# Fitting a nanobody to holo-[acyl-carrier-protein] synthase

A surface that mixes hydrocarbon with charge poses a chemical problem: covering its nonpolar parts is favorable, but stripping water from the polar groups beside them has a cost. This site on holo-[acyl-carrier-protein] synthase from Bacilli was such a surface, with leucines and aspartates spread across helix, strand and loop.

Target sequence: MILGVGTDLVEINRIKNNYLRLAERVLTDKELKLFSEFQNEKRKLEYLAGRFAAKEAYAKALGTGIGDVSFKDIEVLHDELGKPYINVQNDTKVHLSISHTEQYAIAFVIIEK

Starting nanobody: EVQLVESGGGLVKPGGSLRLSCAASGFTFSSYNMAWFRQAPGKEREFVSAINSDGSTYYADSVKGRFTISRDNAKNSLYLQMNSLRAEDTAVYYCARIVFVNGNPRGIVPLYWGQGTLVTVSS

A model of the two together, with the target as the first chain:
């Protein structure tokens, strides 16, 4: 049973000018560790934009939006093949897909029971 | 900073009772849904009971009729009255602030956890 659906579109140019501060506000400690390991700004921006979009999409799927649920409450990890997933400790199933261009990142989330 | 501190755990004989408390701070307690979860050794955390900000309550089938969740918004406190305790109720009990997915009580998403309090039910 699908409980919620959410999507979010992020314009990378909107986050470019102060992205390090945004990263510290949005990313969990585990996410920041990986973020810091990227060697170039393009990869850092793509990663950050994707995670930001994913967390916004998840909060929309919950029905709350960001506010009552903060960015650091939502952790986006990756499996052995690099596929992102939202780390949850509950009996819901969360499906996540992230896509991006040079200009945009989009995330799509389905929460089902 | 959201903080949830559980207390009231201990050793109790089968058929006995315990009352767990959770002191909440760092947020407007009355505006949020709250829950109890428990984790027995070697098992995953499982849902026990939830209470909506409006006072509506929900229970896992295994505890219905024996456990009662309540809240006191003036004291920023969540409670779990546990009666008719059984050996299988032995677990670490966790207070959680939760969200219901689109208000659906079937979709319980815990976002903040306490440290837990141990309940041991043993002869």
């Amino acid at each position: 049973m699908i409980l919620g659906v959410g999507t979010d579109l992020v314009e990378i140019n909107r986050i470019k000018n102060n992205y390090l501060r945004l990263a510290e506000r949005v990313l969990t400690d585990k996410e920041l560790k990986l973020f810091s390991e990227f060697q170039n700004e393009k990869r850092k921006l793509e990663y950050l934009a994707g995670r930001f979009a994913a967390k916004e999409a998840y909060a929309k799927a919950l029905g709350t939006g960001i506010g009552d649920v903060s960015f650091k409450d939502i952790e986006v990890l990756h499996d052995e093949l690099g596929k992102p997933y939202i780390n949850v400790q509950n009996d819901t199933k969360v499906h996540l897909s992230i896509s991006h261009t040079e200009q945009y990142a989009i995330a799509f989330v389905i929460i089902e029971k | 900073e959201v903080q949830l501190v559980e207390s009231g755990g201990g050793l109790v004989k089968p058929g006995g009772s315990l009352r767990l408390s959770c002191a909440a701070s760092g947020f407007t307690f009355s505006s949020y849904n709250m829950a109890w979860f428990r984790q027995a050794p070697g098992k995953e955390r499982e849902f026990v009971s939830a209470i909506n900000s409006d006072g509506s309550t929900y229970y896992a089938d295994s505890v219905k009729g024996r456990f009662t969740i309540s809240r006191d918004n003036a004291k920023n406190s969540l409670y779990l009255q546990m009666n008719s305790l059984r050996a299988e109720d032995t677990a670490v009990y966790y207070c959680a602030r939760i969200v219901f997915v689109n208000g659906n009580p079937r979709g319980i998403v815990p976002l903040y956890w306490g440290q837990g309090t141990l309940v041991t039910v043993s002869s």

Nobody measured binding here, and every structure and outcome was computed. Numbering runs sequentially along each chain, without an antibody scheme. Target residues are labelled as such, and all others belong to the binder.

In the starting model, CDR3 made most of the contacts. V99, V101 and V109 gathered around the target's helical L62, while N102 hydrogen-bonded to the target backbone at L3, A61 and L62. On the acidic side, R97 bonded to the backbone of target D68, Y112 bonded to target D73, and Y32 of CDR1 leaned on target D68. Each design was built from the best so far, the incumbent, and compared with it.

## The middle of CDR3

Binding was evaluated for G107→P, which was predicted to hurt it badly. The glycine had only grazed L3 on a target strand, and the proline variant could not be placed reliably. Proline's ring restricts the backbone and may have prevented the loop from taking its bound shape. The starting design stayed.

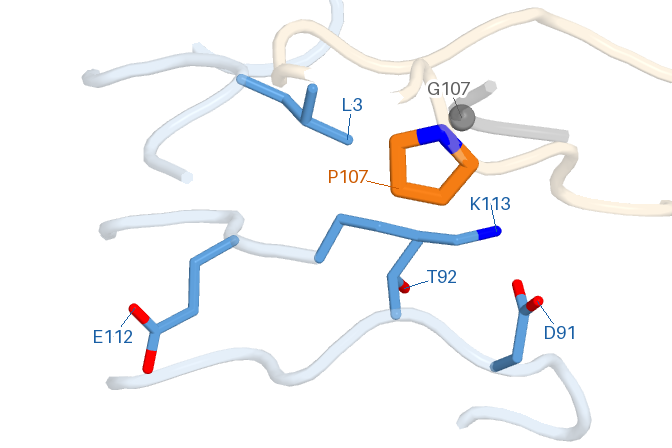
G107→P overlaid on the incumbent's pose, with the old residue in gray, the new one in orange, and target L3, D91, T92, E112 and K113 in blue. Dashes in these pictures mark polar contacts in a single prediction; the text counts only contacts that most of the models share.

On this prediction, F100→S would make binding much weaker. F100 had made only glancing contact with target L62, yet serine left no convincing bound arrangement and was dropped. So slight a contact hardly explained the loss, though the ring may have supported the loop itself.

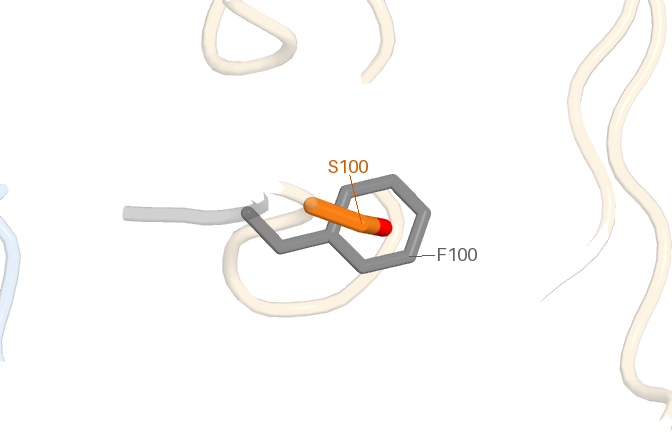
F100→S overlaid on the incumbent's pose, with no target residue near enough to draw.

With I108→H introduced, the binder's predicted affinity fell sharply. The isoleucine had just reached N90 in a target loop, and the histidine variant had no dependable placement. Perhaps a polar ring was a poor replacement for branched hydrocarbon within CDR3. I108 was kept.

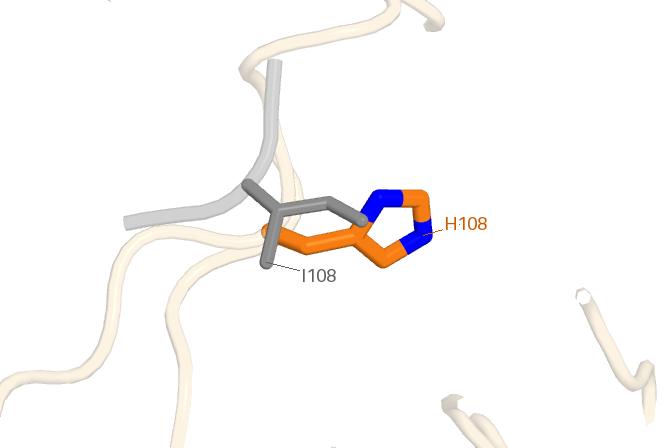
I108→H on the incumbent's pose, with no target residue in drawing range.

If the binder took on V101→E/N104→V, its engagement was expected to be severely impaired. V101 had rested against target L3 and L62, while N104 skimmed target M1 and L3. The variant found no clear position and was rejected. A carboxylate between leucines would plausibly be costly, but the two substitutions could not be judged separately.

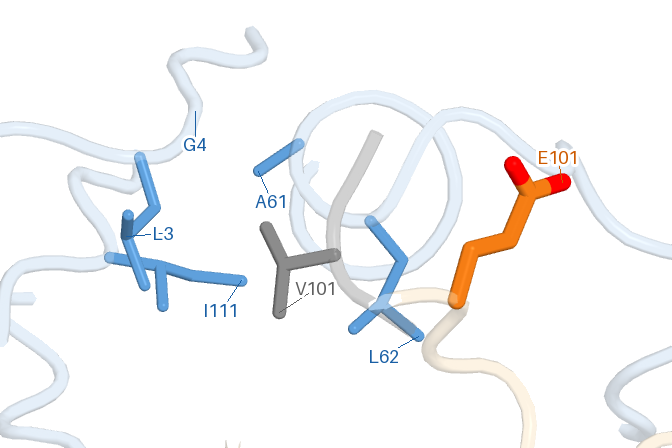
V101→E overlaid on the incumbent's pose, among target L3, G4, A61, L62 and I111.

## CDR1, CDR2 and the target's acidic loop

When Y32→K/G55→D was applied, modelled binding strengthened, and this design became the incumbent. Where tyrosine had lain against target D68, lysine only brushed target G67 and D68. Position 55, in CDR2, made no lasting contact before or after.

The binder also shifted. R97 gained a salt bridge to target D73, the P110 backbone bonded to target N90, and framework residue W113 bonded to the backbone of target Q89. In exchange, N102 lost its hydrogen bonds to target L3 and A61, and the R106 backbone lost its bond to target K113. A positive charge may have suited this acidic neighborhood, although this design alone could not assign the credit.

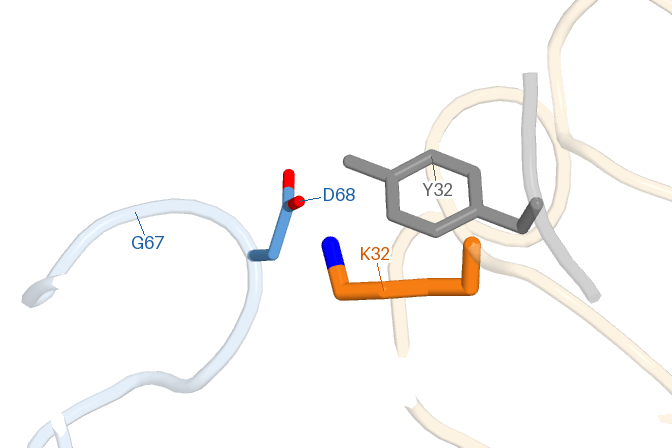
Y32→K beside target G67 and D68.

Taken on its own, N33→T appeared to favor binding in the model, and it was carried forward. Neither residue at this CDR1 position held a steady contact with the target, so the contacts did not explain the gain.

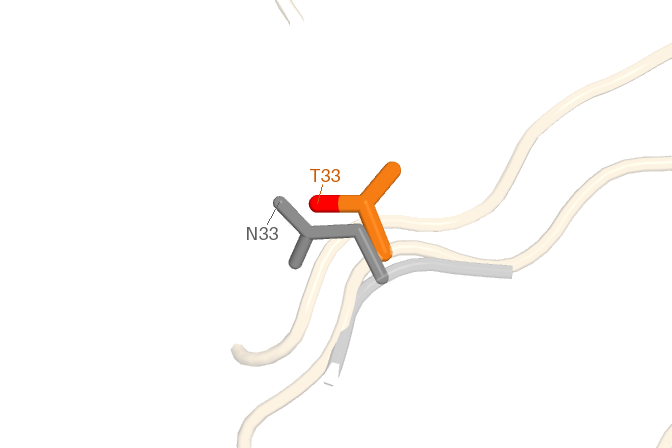
N33→T, with no target residue close enough to show.

## Around the target's L62 and D68

Evaluating V109→L showed that it hurt predicted binding, so valine stayed. This CDR3 valine had sat against target L62, whereas leucine lay against target N90. Packing was also lost between V101 and target L3, P110 and target N90, and L111 and target V69. The longer side chain probably fitted poorly and displaced its neighbors, despite being similarly nonpolar.

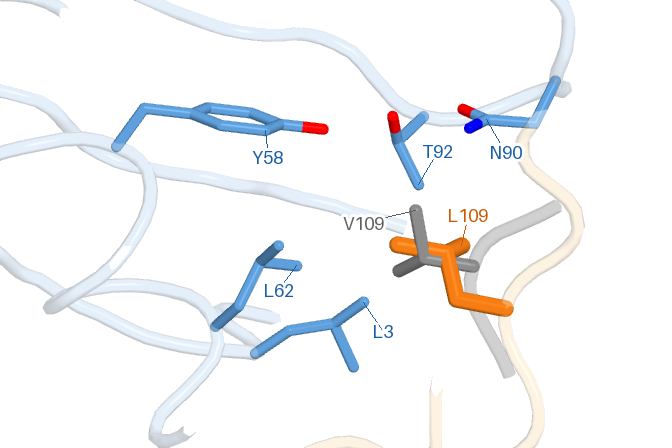
V109→L among target L3, Y58, L62, N90 and T92.

By the computation, V101→T/I108→D would make binding far weaker. In the incumbent, V101 covered target L3 and L62, and I108 lightly touched target K113. The variant gave no trustworthy complex and was set aside. Both substitutions traded hydrocarbon for polarity in CDR3, and either or both could have been responsible.

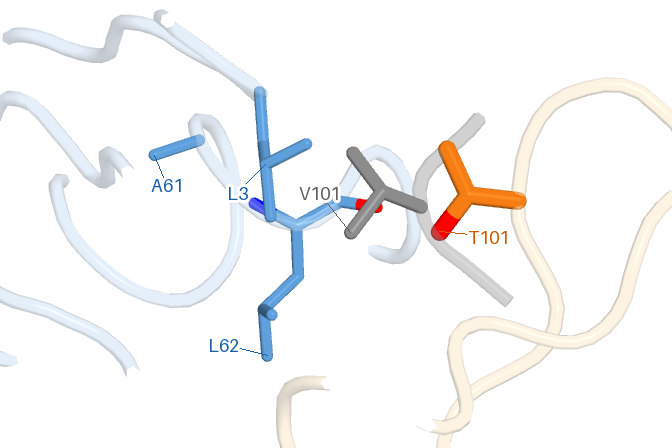
V101→T overlaid on the incumbent's pose, near target L3, A61 and L62.

With K32→Y/N102→Q introduced, computed affinity dropped steeply, and the incumbent stood. K32 had been resting on target D68, and N102 had shared a backbone-to-backbone hydrogen bond with target L62. No reliable placement remained. Glutamine could in principle make the same bond, so its extra length or the lost charge at 32 seemed likelier causes, but the pair did not distinguish them.

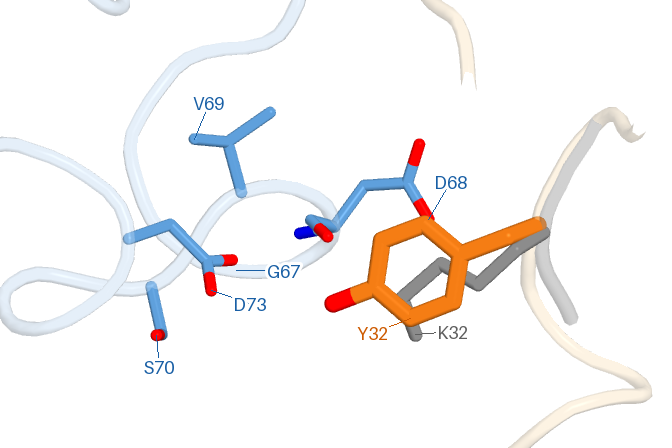
K32→Y overlaid on the incumbent's pose, with target G67, D68, V69, S70 and D73.

## The base of CDR3

If the binder took on L111→M, its predicted engagement was preserved. Leucine had nestled against target V69, while the more flexible methionine made light contact with target Y58, V69 and D73. With no clear advantage to the change, leucine stayed.

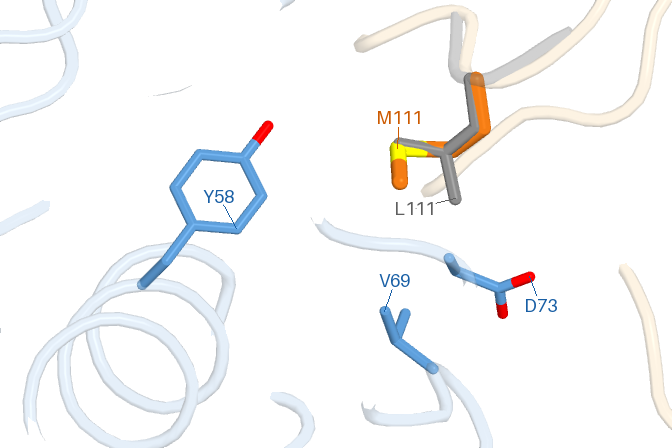
L111→M near target Y58, V69 and D73.

When R97→Y was applied, the hold on the target was predicted to weaken greatly. Tyrosine kept a hydrogen bond to the backbone of target D68 but could not replace the salt bridge to target D73. New packing between V99 and target T64 did not compensate. This suggested that charge was central to the role of R97, which was retained.

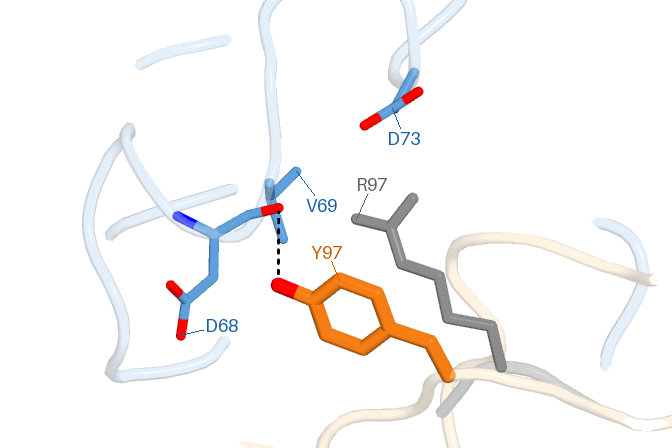
R97→Y facing target D68, V69 and D73.

By itself, L111→I appeared to be binding-neutral in the prediction, and it was not adopted. Isoleucine gave up leucine's packing on target V69 and merely skimmed target Y58 and D73. Together with methionine, it suggested that the exact shape of a nonpolar side chain mattered little here.

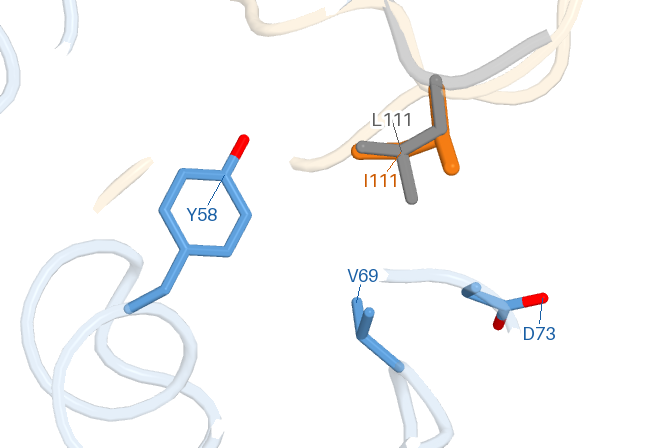
L111→I alongside target Y58, V69 and D73.

## CDR3 and the target's N-terminal strand

Binding was computed for V101→A, which neither helped nor hurt appreciably, so valine remained. Its packing on target L3 and L62 shrank to a faint touch on target L62. Meanwhile, N102 bonded to the backbone of target L3, the I108 backbone bonded to target K113, and V109 met target T92. These gains may have offset the smaller side chain.

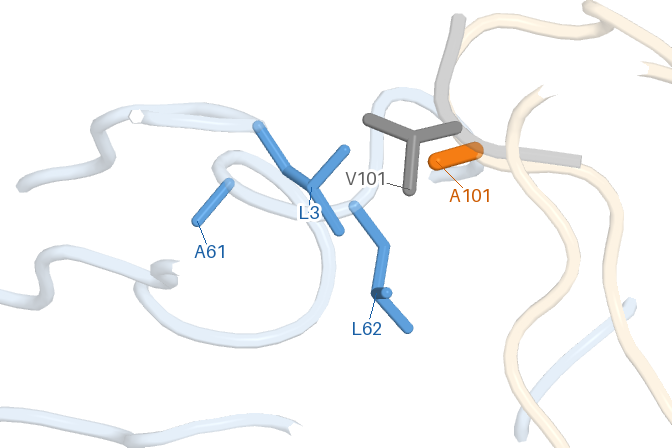
V101→A with target L3, A61 and L62.

On this prediction, G107→F would make binding stronger, and the design became the incumbent. Glycine had no persistent target contact by this stage, whereas phenylalanine lay against target M1 and L3. The ring probably helped by covering these nonpolar side chains. Since a bulky residue fitted, proline's earlier trouble more likely came from its backbone than its size.

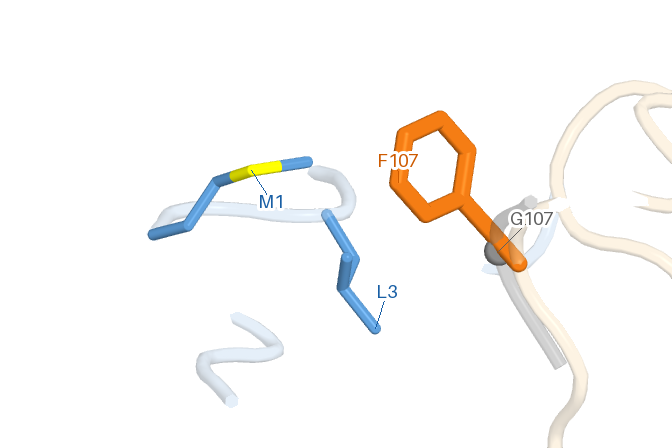
G107→F next to target M1 and L3.

## The target loops bearing D68 and N90

With K32→Y introduced alone, modelled affinity fell a long way, and lysine was kept. Lysine had lightly touched target D68, and tyrosine did much the same at target G67 and D68, but R97 lost its hydrogen bond to the target D68 backbone. Because D55 remained in place, this comparison isolated the preference for lysine that the paired substitutions had left uncertain.

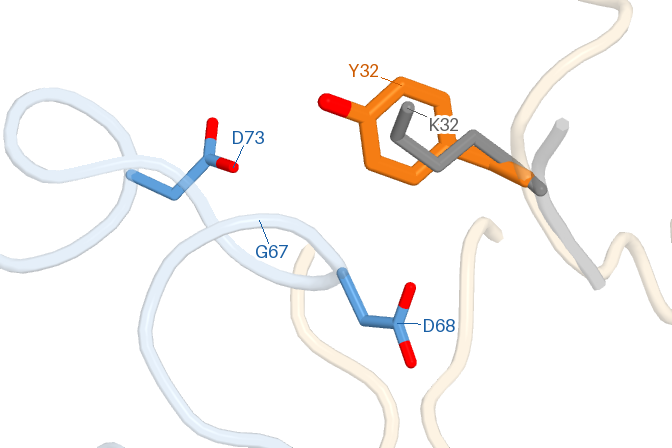
K32→Y near target G67, D68 and D73.

If the binder took on P110→L, its engagement was predicted to be heavily impaired. The backbone at this CDR3 position still bonded to target N90, but proline's packing against that residue disappeared. L111 also left target V69, and W113 lost its bond to target Q89. The rigid ring may have held this stretch in alignment, and proline stayed.

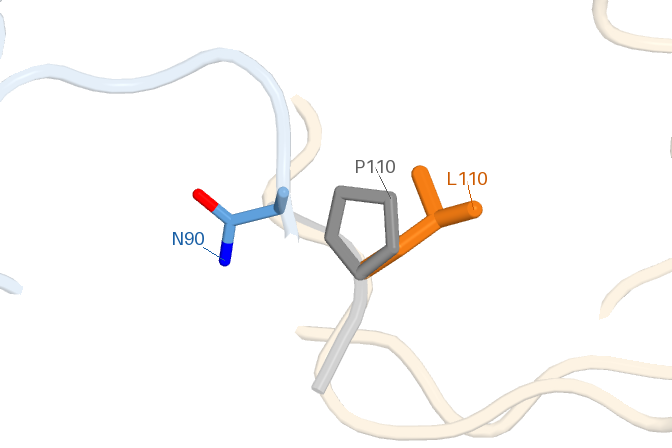
P110→L beside target N90.

When K32→L was applied, computed binding weakened drastically, and the incumbent was retained. Leucine packed against target D68, which lysine had only grazed, so closer contact was not enough. Tyrosine and leucine both lack a positive charge, suggesting that lysine contributed a longer-range attraction to the acidic patch even without a salt bridge.

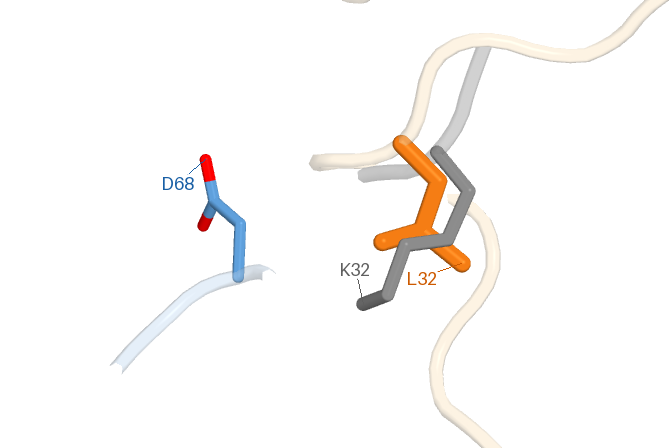
K32→L beside target D68.

## The whole interface

The best design carried Y32→K/N33→T/G55→D/G107→F. It was predicted to bind far better than the start, and its interface was modelled with confidence.

Its sequence: EVQLVESGGGLVKPGGSLRLSCAASGFTFSSKTMAWFRQAPGKEREFVSAINSDDSTYYADSVKGRFTISRDNAKNSLYLQMNSLRAEDTAVYYCARIVFVNGNPRFIVPLYWGQGTLVTVSS

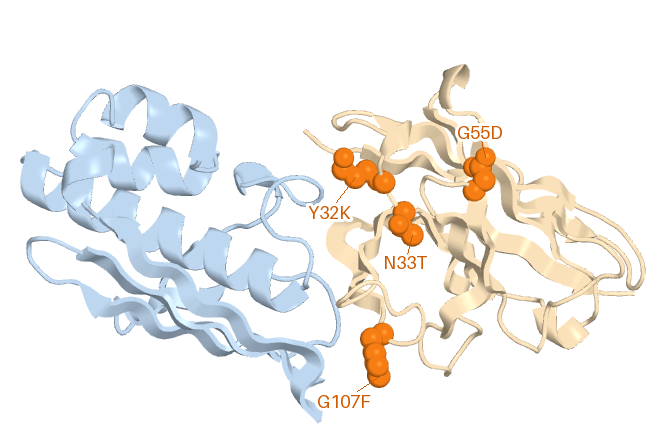
The final complex, with the target in pale blue, the binder in pale orange, and side chains that differ from the start as orange spheres.

Near target D68 and D73, the predictions favored positive charge: arginine at 97 for its salt bridge, and lysine at 32. Y112 also bonded to target D73, though it was never varied. Threonine was preferred at 33 for no visible reason, and D55 was never tested alone.

Over target M1, L3 and L62, they favored nonpolar side chains of suitable size, with phenylalanine at 107, valine over leucine at 109, and valine or alanine at 101. V99 and the N102 backbone completed that patch. Proline at 110 appeared to support the contacts with target Q89 and N90, including that of W113, while 111 accepted leucine, methionine or isoleucine.

The models argued against neutral replacements at 32 or 97, proline at 107, and leucine at 110. They also disfavored every design that put a polar residue at 100, 101 or 108, although those at 101 came only in pairs. F100 and I108 scarcely met the target, yet the predictions favored keeping both.